# Antibody substitutions against a phage head-tail adapter protein

Target, the phage head-tail adapter protein of an unclassified Sphingobium: MSFEPDELDAIHAEFAEPITYTGAGLTAEPITAIPSETDAGAFLGPGKTAKRMTFEIRIVDLPGRPRKGDRIVHETGNWTVIEPDRHRSIDAWILTVEESAP

Starting antibody Fv, with heavy (HC) and light (LC) chains each numbered sequentially: VH: QVQLVQSGAEVKKPGASVKVSCKASGYISPSRDLNWVRQAPGQGLEWMGWIILINGAANYAQKVQGRVTMTADTSTSTAYMDLRSLRSDDTAVYYCARREPYIEGGGYYQKEVWGQGTTVTVSS VL: DIVMTQTPLSLSVTPGQPASISCKSSQSSKDPLIDKALYWYLQKPGQPPQLLIYEISNRVSGVPDRFSGSGSGTDFTLKISRVEAEDVGIYYCMQIIQPPYTFGQGTKVEIK

Structure prediction before any mutation:
Amino acid sequence: MSFEPDELDAIHAEFAEPITYTGAGLTAEPITAIPSETDAGAFLGPGKTAKRMTFEIRIVDLPGRPRKGDRIVHETGNWTVIEPDRHRSIDAWILTVEESAP
Amino acid sequence: QVQLVQSGAEVKKPGASVKVSCKASGYISPSRDLNWVRQAPGQGLEWMGWIILINGAANYAQKVQGRVTMTADTSTSTAYMDLRSLRSDDTAVYYCARREPYIEGGGYYQKEVWGQGTTVTVSS
Amino acid sequence: DIVMTQTPLSLSVTPGQPASISCKSSQSSKDPLIDKALYWYLQKPGQPPQLLIYEISNRVSGVPDRFSGSGSGTDFTLKISRVEAEDVGIYYCMQIIQPPYTFGQGTKVEIK
């Protein structure tokens, strides 16, 4: 699926929430991202299921490329990037994250 | 290259409101935060909050929570800070500022841009 | 809230002599990547603050190399190897680790 540039900006403005990002040239920098919760893919043991989140960040909002180990702070918690994926049709990174270790 | 130009000085009575503007001369990414910082006469610097311009998402310092609203107009590249229910201890110079990360020669760098400041005086 | 404590609050320095300013935070985030969000500012008389050092030790382009920053965890230091007249002003450390962002009290540097 592909969008016009101003349509992508309007969608981002509508749904994006504040995060702070560390990595790709940023340190604890407030930016906007669209959060999405996905079904837990990993079983962590009896009675526990991994919480799986993704954050969509516009490519233009990161100076460099996101990497595994980058940090995201959001109102839902502290997150660590485990898999960055570039999605050209929406000009964004989709970052799969896990809860950061305490 | 980018400059932040703020509105002029204001004199207000207690209980009134003030709205300070901060206009960027040049392109600012609307996804970047713009910070407001104030400085009372003879005092240190106090962070008031930030706003992210694309959608107005904001984070306010606890001390001013409930009395401050930060807004933005991306079409004019202008941010606003509206402080209500003014008290004499709100007398300060109010600054807007933003961080500007950049890449050069494969390395990551930063610089910052500060507005010139807006003096707000609250007196009976 | 993270409290930033600067010492000393005032320095009188003979021109050409070194100066050292300490900044201590009340807590760290326990994440060394995020804990790097420690900044140093100079506010010259009658001017807005200006950023000197970002992320503990990196000089902003154009800042003379007589300025250096160091530290880790909760203890940070700004050093000026040889103070010049243009270095007069108030120095602030600031944490941008987490909101609310907080400054130290400031250290006034004067020439003797």
């Amino acid at each position: 699926m592909s969008f016009e540039p101003d349509e992508l900006d309007a969608i981002h403005a509508e749904f994006a929430e504040p995060i702070t990002y560390t990595g790709a040239g940023l340190t604890a920098e407030p930016i906007t991202a669209i959060p999405s919760e996905t079904d837990a893919g990993a079983f962590l043991g009896p009675g526990k299921t991994a919480k799986r989140m993704t954050f969509e960040i516009r490519i233009v909002d990161l100076p460099g490329r996101p990497r595994k180990g980058d940090r995201i702070v959001h109102e839902t918690g502290n997150w660590t990037v485990i898999e960055p994926d570039r999605h050209r049709s929406i000009d964004a990174w989709i970052l799969t994250v896990e809860e950061s270790a305490p | 290259q980018v400059q932040l130009v703020q509105s002029g000085a204001e004199v207000k009575k207690p209980g009134a409101s003030v709205k300070v503007s901060c206009k960027a001369s040049g392109y600012i990414s609307p996804s970047r935060d713009l910070n407001w910082v104030r400085q009372a006469p003879g005092q240190g610097l106090e962070w008031m909050g930030w706003i992210i311009l694309i959608n107005g998402a904001a984070n306010y310092a606890q001390k001013v929570q409930g009395r401050v609203t930060m807004t933005a107009d991306t079409s004019t590249s202008t941010a606003y800070m509206d402080l209500r229910s003014l008290r004499s201890d709100d007398t300060a110079v109010y600054y807007c500022a933003r961080r500007e990360p950049y890449i050069e020669g494969g390395g990551y760098y930063q610089k910052e841009v500060w507005g010139q400041g807006t003096t707000v005086t609250v007196s009976s | 809230d993270i409290v930033m404590t600067q010492t000393p609050l005032s320095l009188s320095v003979t021109p050409g002599q070194p100066a050292s300013i300490s900044c201590k935070s009340s807590q760290s985030s326990k994440d060394p990547l995020i804990d790097k969000a420690l900044y140093w500012y100079l506010q010259k008389p009658g001017q807005p603050p200006q950023l000197l050092i970002y992320e503990i030790s990196n000089r902003v382009s154009g800042v003379p190399d007589r300025f250096s920053g160091s530290g880790s965890g909760t203890d940070f230091t700004l050093k000026i190897s040889r103070v010049e007249a243009e270095d007069v002003g108030i120095y602030y450390c600031m944490q941008i680790i987490q909101p609310p962002y907080t400054f130290g009290q400031g250290t006034k540097v004067e020439i003797k």

Every structure and outcome here is a computed prediction, and nothing has been measured.

## HC P30E + LC I97D

Q: HC Pro30 grazes target Arg58, and LC Ile97 grazes target Ala28. Is predicted binding impaired by making both acidic?

A: Yes, severely. Neither replacement holds a contact, and HC Asn55 loses its hydrogen bond to the target's Ala13 backbone. Two unpartnered charges may be costly at the interface.

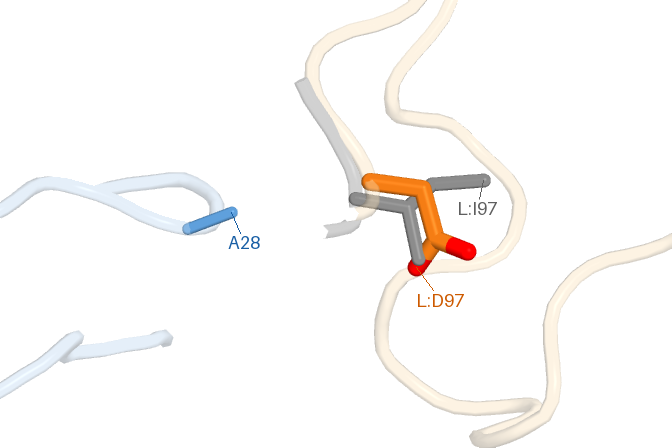
LC I97D beside target Ala28, with the old side chain gray, the new one orange and the target blue. In every panel, a dashed line is a polar contact in that particular model; the description keeps to bonds found in a majority of the models.

## HC P101V + HC I103V

Q: In CDR-H3, HC Pro101 rests on target Leu26 and Pro63, and HC Ile103 on that same proline. Do two valines improve modelled binding?

A: Yes, and this design becomes the parent. Both keep those contacts, HC Val101 adds target Gly25, and HC Tyr108 gains target Pro63. Better nonpolar packing may outweigh the contacts lost elsewhere, though neither substitution can be credited alone.

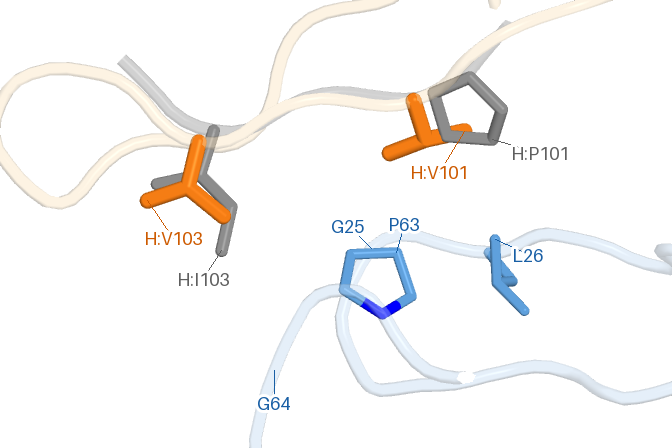
HC P101V + HC I103V with target Gly25, Leu26, Pro63 and Gly64.

## HC I52Y + LC Y101M

Q: HC Ile52 lies across target Pro30, Ile31 and Thr32, while LC Tyr101 brushes target Ala28 and Pro30. With tyrosine and methionine there, respectively, is predicted binding tighter or looser?

A: Far looser. No reliable bound arrangement emerges, so contacts cannot explain it. Tyrosine may be too bulky for HC position 52.

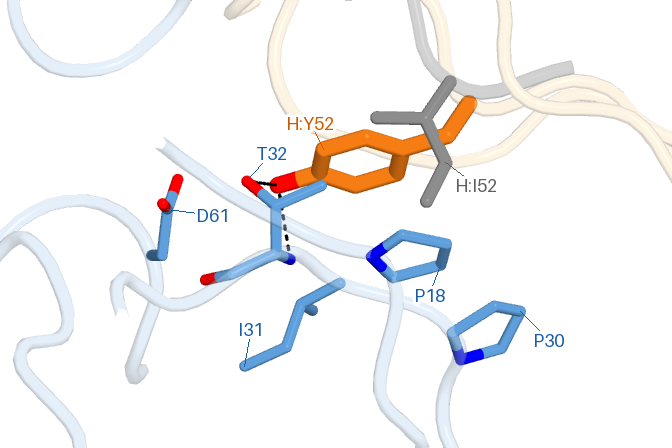
HC I52Y with target Pro18, Pro30, Ile31 and Thr32.

## HC S29I + HC I52V

Q: HC Ser29 hydrogen-bonds to target Asp61, and HC Ile52 spans target Pro30 to Thr32. Gain, loss or no change from isoleucine and valine?

A: A predicted loss. HC Ile29 touches the aspartate without hydrogen bonding, and HC Val52 reaches only target Thr32. Either the missing hydroxyl or the reduced packing could be responsible.

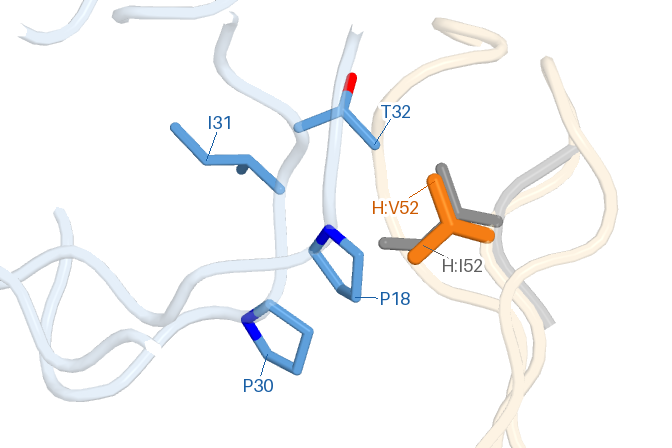
HC I52V with target Pro18, Pro30, Ile31 and Thr32.

## HC S31Q + HC Y108H

Q: HC Ser31 hydrogen-bonds to target Thr32, Arg58 and Asp61; HC Tyr108 covers target Ala24, Gly25, Pro63 and Gly64. Do glutamine and histidine impair computed binding?

A: Yes. HC Gln31 meets target Val60 and Asp61 without those bonds, HC His108 misses target Gly64, and HC Ile54 leaves target His12 and Ala13. Glutamine may crowd the site, or the smaller ring may cover too little.

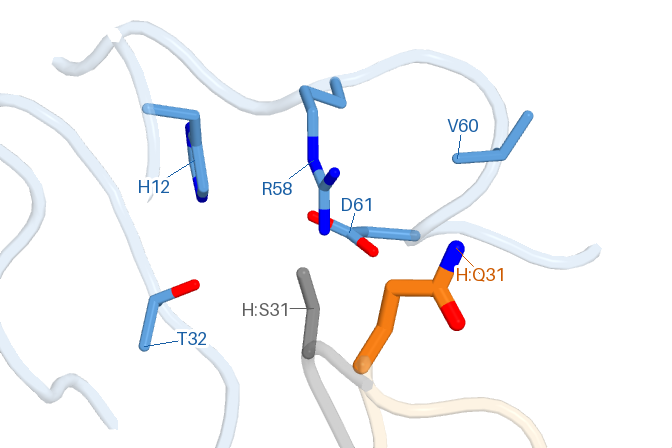
HC S31Q with target Thr32, Arg58, Val60 and Asp61.

## HC A57E

Q: HC Ala57, in CDR-H2, sits against target Pro18. Does glutamate improve on the parent?

A: No, predicted binding declines sharply. HC Glu57 still touches the proline, which probably puts a charge against a nonpolar ring that cannot compensate for displaced water.

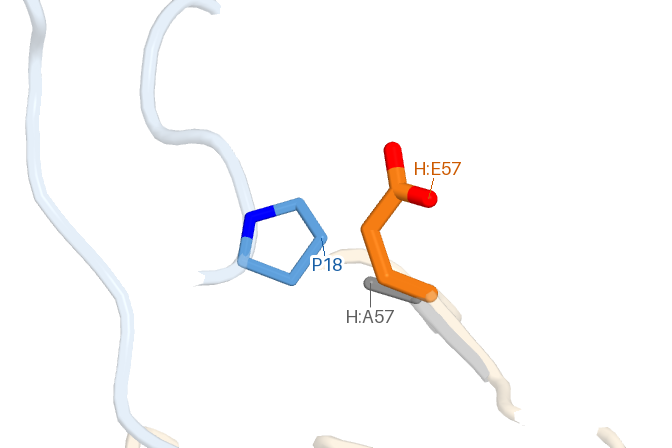
HC A57E beside target Pro18.

## LC I34M + LC Y101F

Q: LC Ile34 leans on target Thr22, and LC Tyr101 skims target Ala28 and Pro30. Do methionine and phenylalanine make a tighter or looser binder?

A: Much looser, by prediction. LC Met34 shifts to target Ala28, leaving target Thr22 to LC Leu33, and LC Phe101 holds no contact. A rearranged CDR-L1 or the missing hydroxyl could matter.

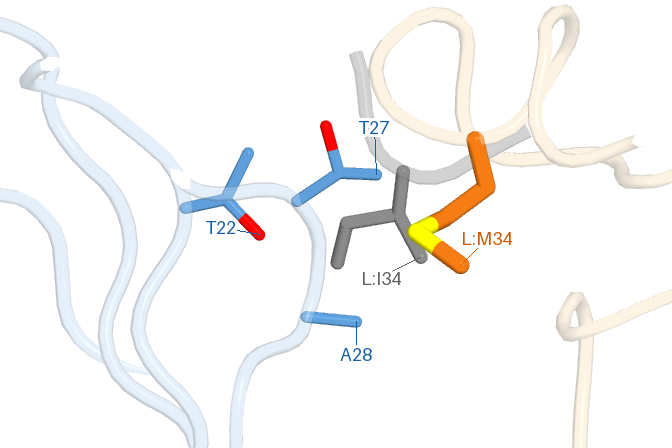
LC I34M with target Thr22, Thr27 and Ala28.

## HC D33S

Q: HC Asp33 touches target Pro30, close to the like charge of target Glu29. Gain, loss or no change from serine?

A: Essentially no predicted change, so the parent stays. HC Ser33 keeps the proline contact and removes the charge, to no net benefit. HC Asn55 loses its bond to target Ala13, suggesting that this bond alone is not decisive.

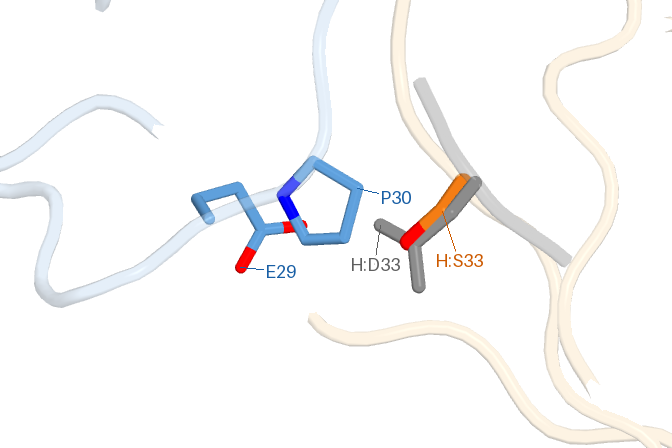
HC D33S with target Glu29 and Pro30.

## HC S31G

Q: The parent's HC Ser31 hydrogen-bonds to target Thr32, Arg58 and Asp61. Is predicted binding impaired by removing its side chain?

A: Not at all; it is enhanced, and this design becomes the parent. HC Gly31 makes only glancing contacts, but HC Arg32 bonds to the target's Asp61 backbone and HC Ile54 gains target Arg58. Glycine's small size or flexibility probably lets its neighbours settle in.

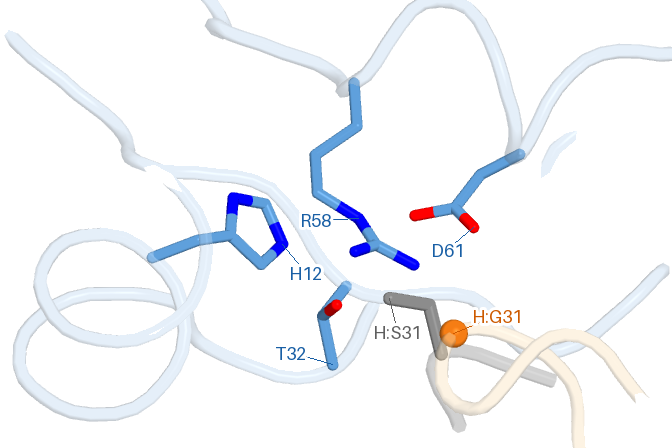
HC S31G with target His12, Thr32, Arg58 and Asp61.

## HC N55T

Q: HC Asn55 touches target Ala13 and hydrogen-bonds to the target's Ala16 backbone. Does threonine improve modelled binding?

A: No, it falls steeply. HC Thr55 trades both interactions for contact with target Thr32. Its short, branched side chain apparently cannot reach the backbone as the amide does.

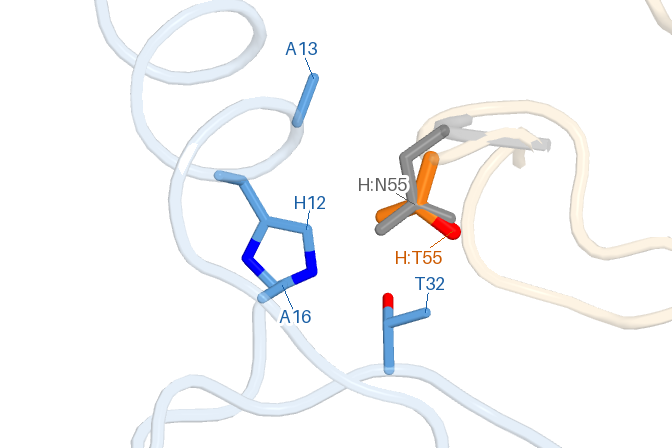
HC N55T with target Ala13, Ala16 and Thr32.

## HC S29F + HC G31S

Q: HC Ser29 and HC Gly31 both lie lightly against the target around Arg58 and Asp61. With phenylalanine at 29 and serine back at 31, is expected binding tighter or looser?

A: Looser. HC Phe29 finds no lasting partner, and HC Ser31 does not recover its hydrogen bonds. Giving up the favourable glycine plausibly contributes.

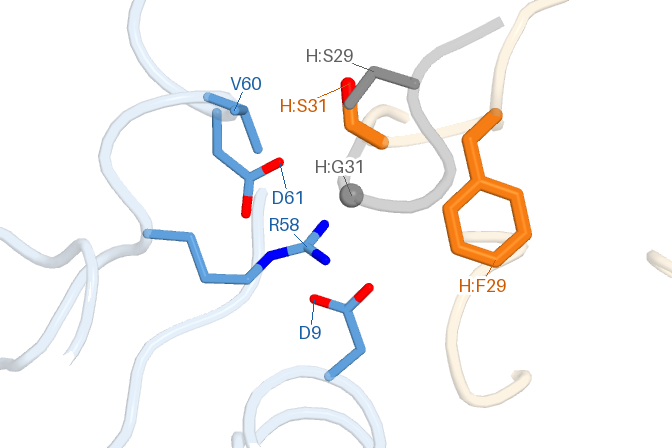
HC S29F + HC G31S with target Arg58, Val60 and Asp61.

## HC I54F

Q: HC Ile54 nestles against target His12, Ala13 and Arg58. Gain, loss or no change from phenylalanine?

A: No appreciable predicted change, and isoleucine stays. The ring keeps those partners and adds target Asp9, but HC Val103 loses target Pro63 and LC Ile34 loses target Thr22. The effects may cancel.

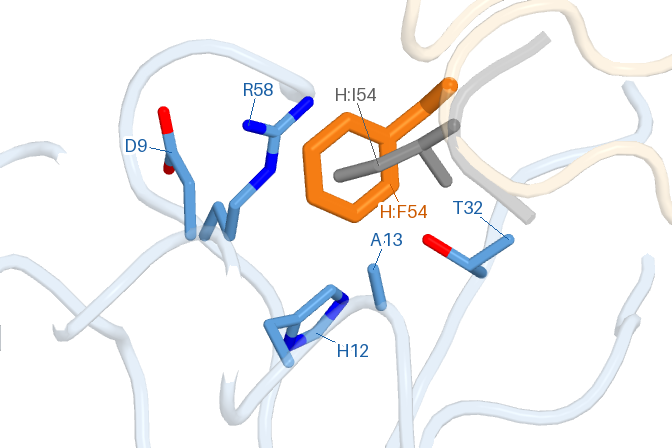
HC I54F with target Asp9, His12, Ala13 and Arg58.

## HC I54F + HC R99L

Q: HC Arg99 forms a salt bridge with target Glu29. Is computed binding impaired by leucine there, together with the same substitution of HC Ile54?

A: Yes, drastically, and no dependable complex is predicted. Since phenylalanine alone is tolerated, losing the arginine and its salt bridge is the likely cause.

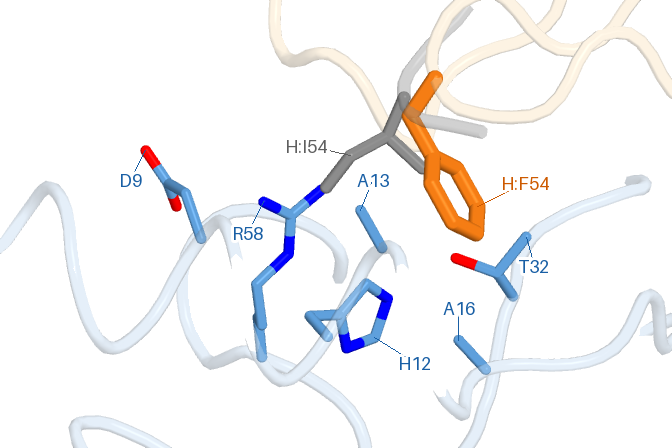
HC I54F with target Asp9, His12, Ala13, Ala16 and Arg58.

## LC D31E + LC I96L

Q: LC Asp31 presses against target Arg71 in a salt bridge, and LC Ile96 grazes target Ala28. Do glutamate and leucine improve predicted binding?

A: No, it declines. LC Glu31 keeps the bridge without the packing, LC Leu96 still grazes the alanine, and LC Ile34 loses target Thr22. The longer acid may nudge CDR-L1 away.

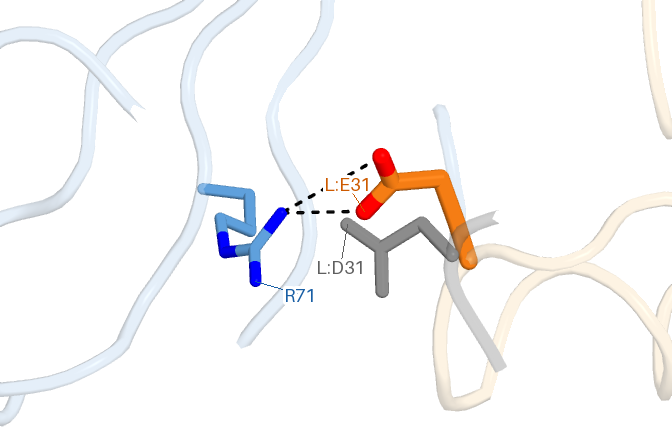
LC D31E beside target Arg71.

## HC S29N + HC D33S

Q: HC Ser29 skims target Arg58, Val60 and Asp61, while HC Asp33 rests on target Pro30 near Glu29. With asparagine and serine, is modelled binding tighter or looser?

A: Tighter, and both pass into the parent. HC Asn29 hydrogen-bonds to target Arg58, Asp61 and the Val60 backbone, while HC Ser33 keeps the proline contact. HC D33S alone is neutral in an earlier parent, which points to the amide, though the two may cooperate.

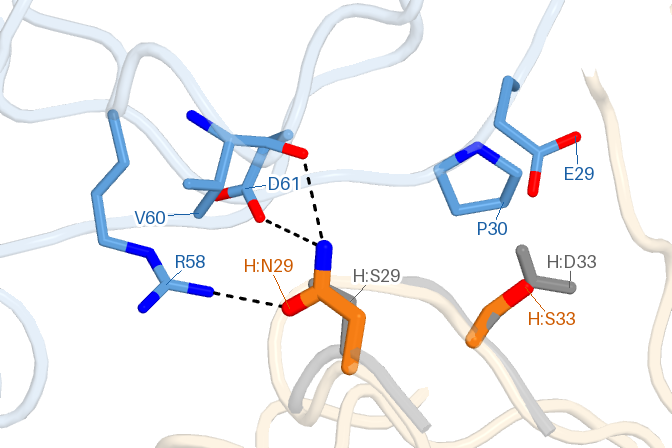
HC S29N + HC D33S with target Glu29, Pro30, Arg58, Val60 and Asp61.

## HC N55L + HC V101L

Q: HC Asn55 bonds to the target backbone at Ala13 and Ala16; HC Val101 sits on target Gly25, Leu26 and Pro63. Gain, loss or no change from two leucines?

A: A predicted loss. HC Leu55 touches more of the target but forms no hydrogen bonds, and HC Leu101 exchanges target Gly25 and Pro63 for Glu29. HC Trp50 and HC Ile54 also lose packing. Extra nonpolar surface seems a poor replacement for a specific fit.

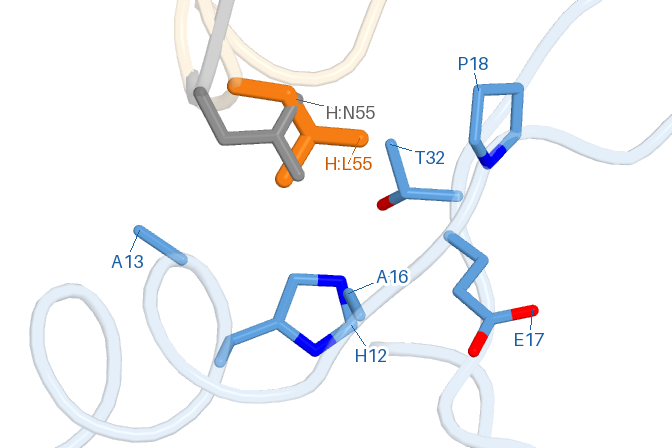
HC N55L with target Ala13, Ala16, Glu17, Pro18 and Thr32.

## What this target wants

The best design carries HC S29N + S31G + D33S + P101V + I103V and is predicted to bind far better than the start, with a confidently modelled interface.

Its sequence: VH: QVQLVQSGAEVKKPGASVKVSCKASGYINPGRSLNWVRQAPGQGLEWMGWIILINGAANYAQKVQGRVTMTADTSTSTAYMDLRSLRSDDTAVYYCARREVYVEGGGYYQKEVWGQGTTVTVSS VL: DIVMTQTPLSLSVTPGQPASISCKSSQSSKDPLIDKALYWYLQKPGQPPQLLIYEISNRVSGVPDRFSGSGSGTDFTLKISRVEAEDVGIYYCMQIIQPPYTFGQGTKVEIK

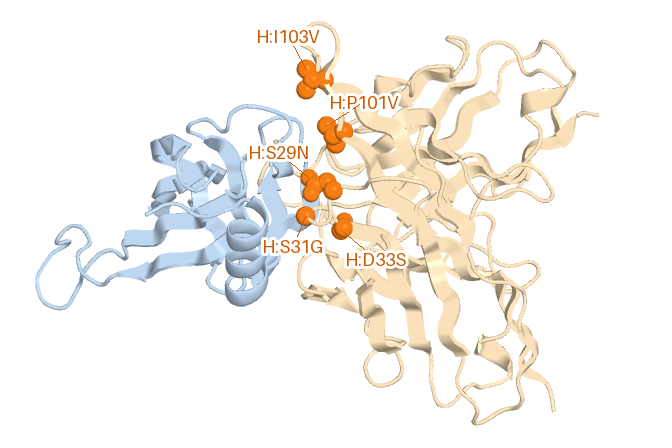
The final complex, with the target pale blue, the binder pale orange and the side chains that differ from the start as orange spheres.

The predictions favour asparagines at HC 29 and 55, bonding to the target around Asp61 and Ala16, with glycine at HC 31. They also favour two salt bridges: HC Arg99 with target Glu29, and LC Asp31 with target Arg71.

For packing, they favour HC Trp50, Ile52 and Ala57 over the target's Pro18 and Pro30 patch, and HC Val101, Val103 and Tyr108 over its Leu26 and Pro63 loops.

They disfavour an acid at HC 57 and loss of the HC 55 amide or HC 99 arginine. Less certainly, since the evidence comes from paired substitutions, they argue against resizing HC Ile52, putting large nonpolar residues at HC 29, or disturbing LC Ile34 and Tyr101.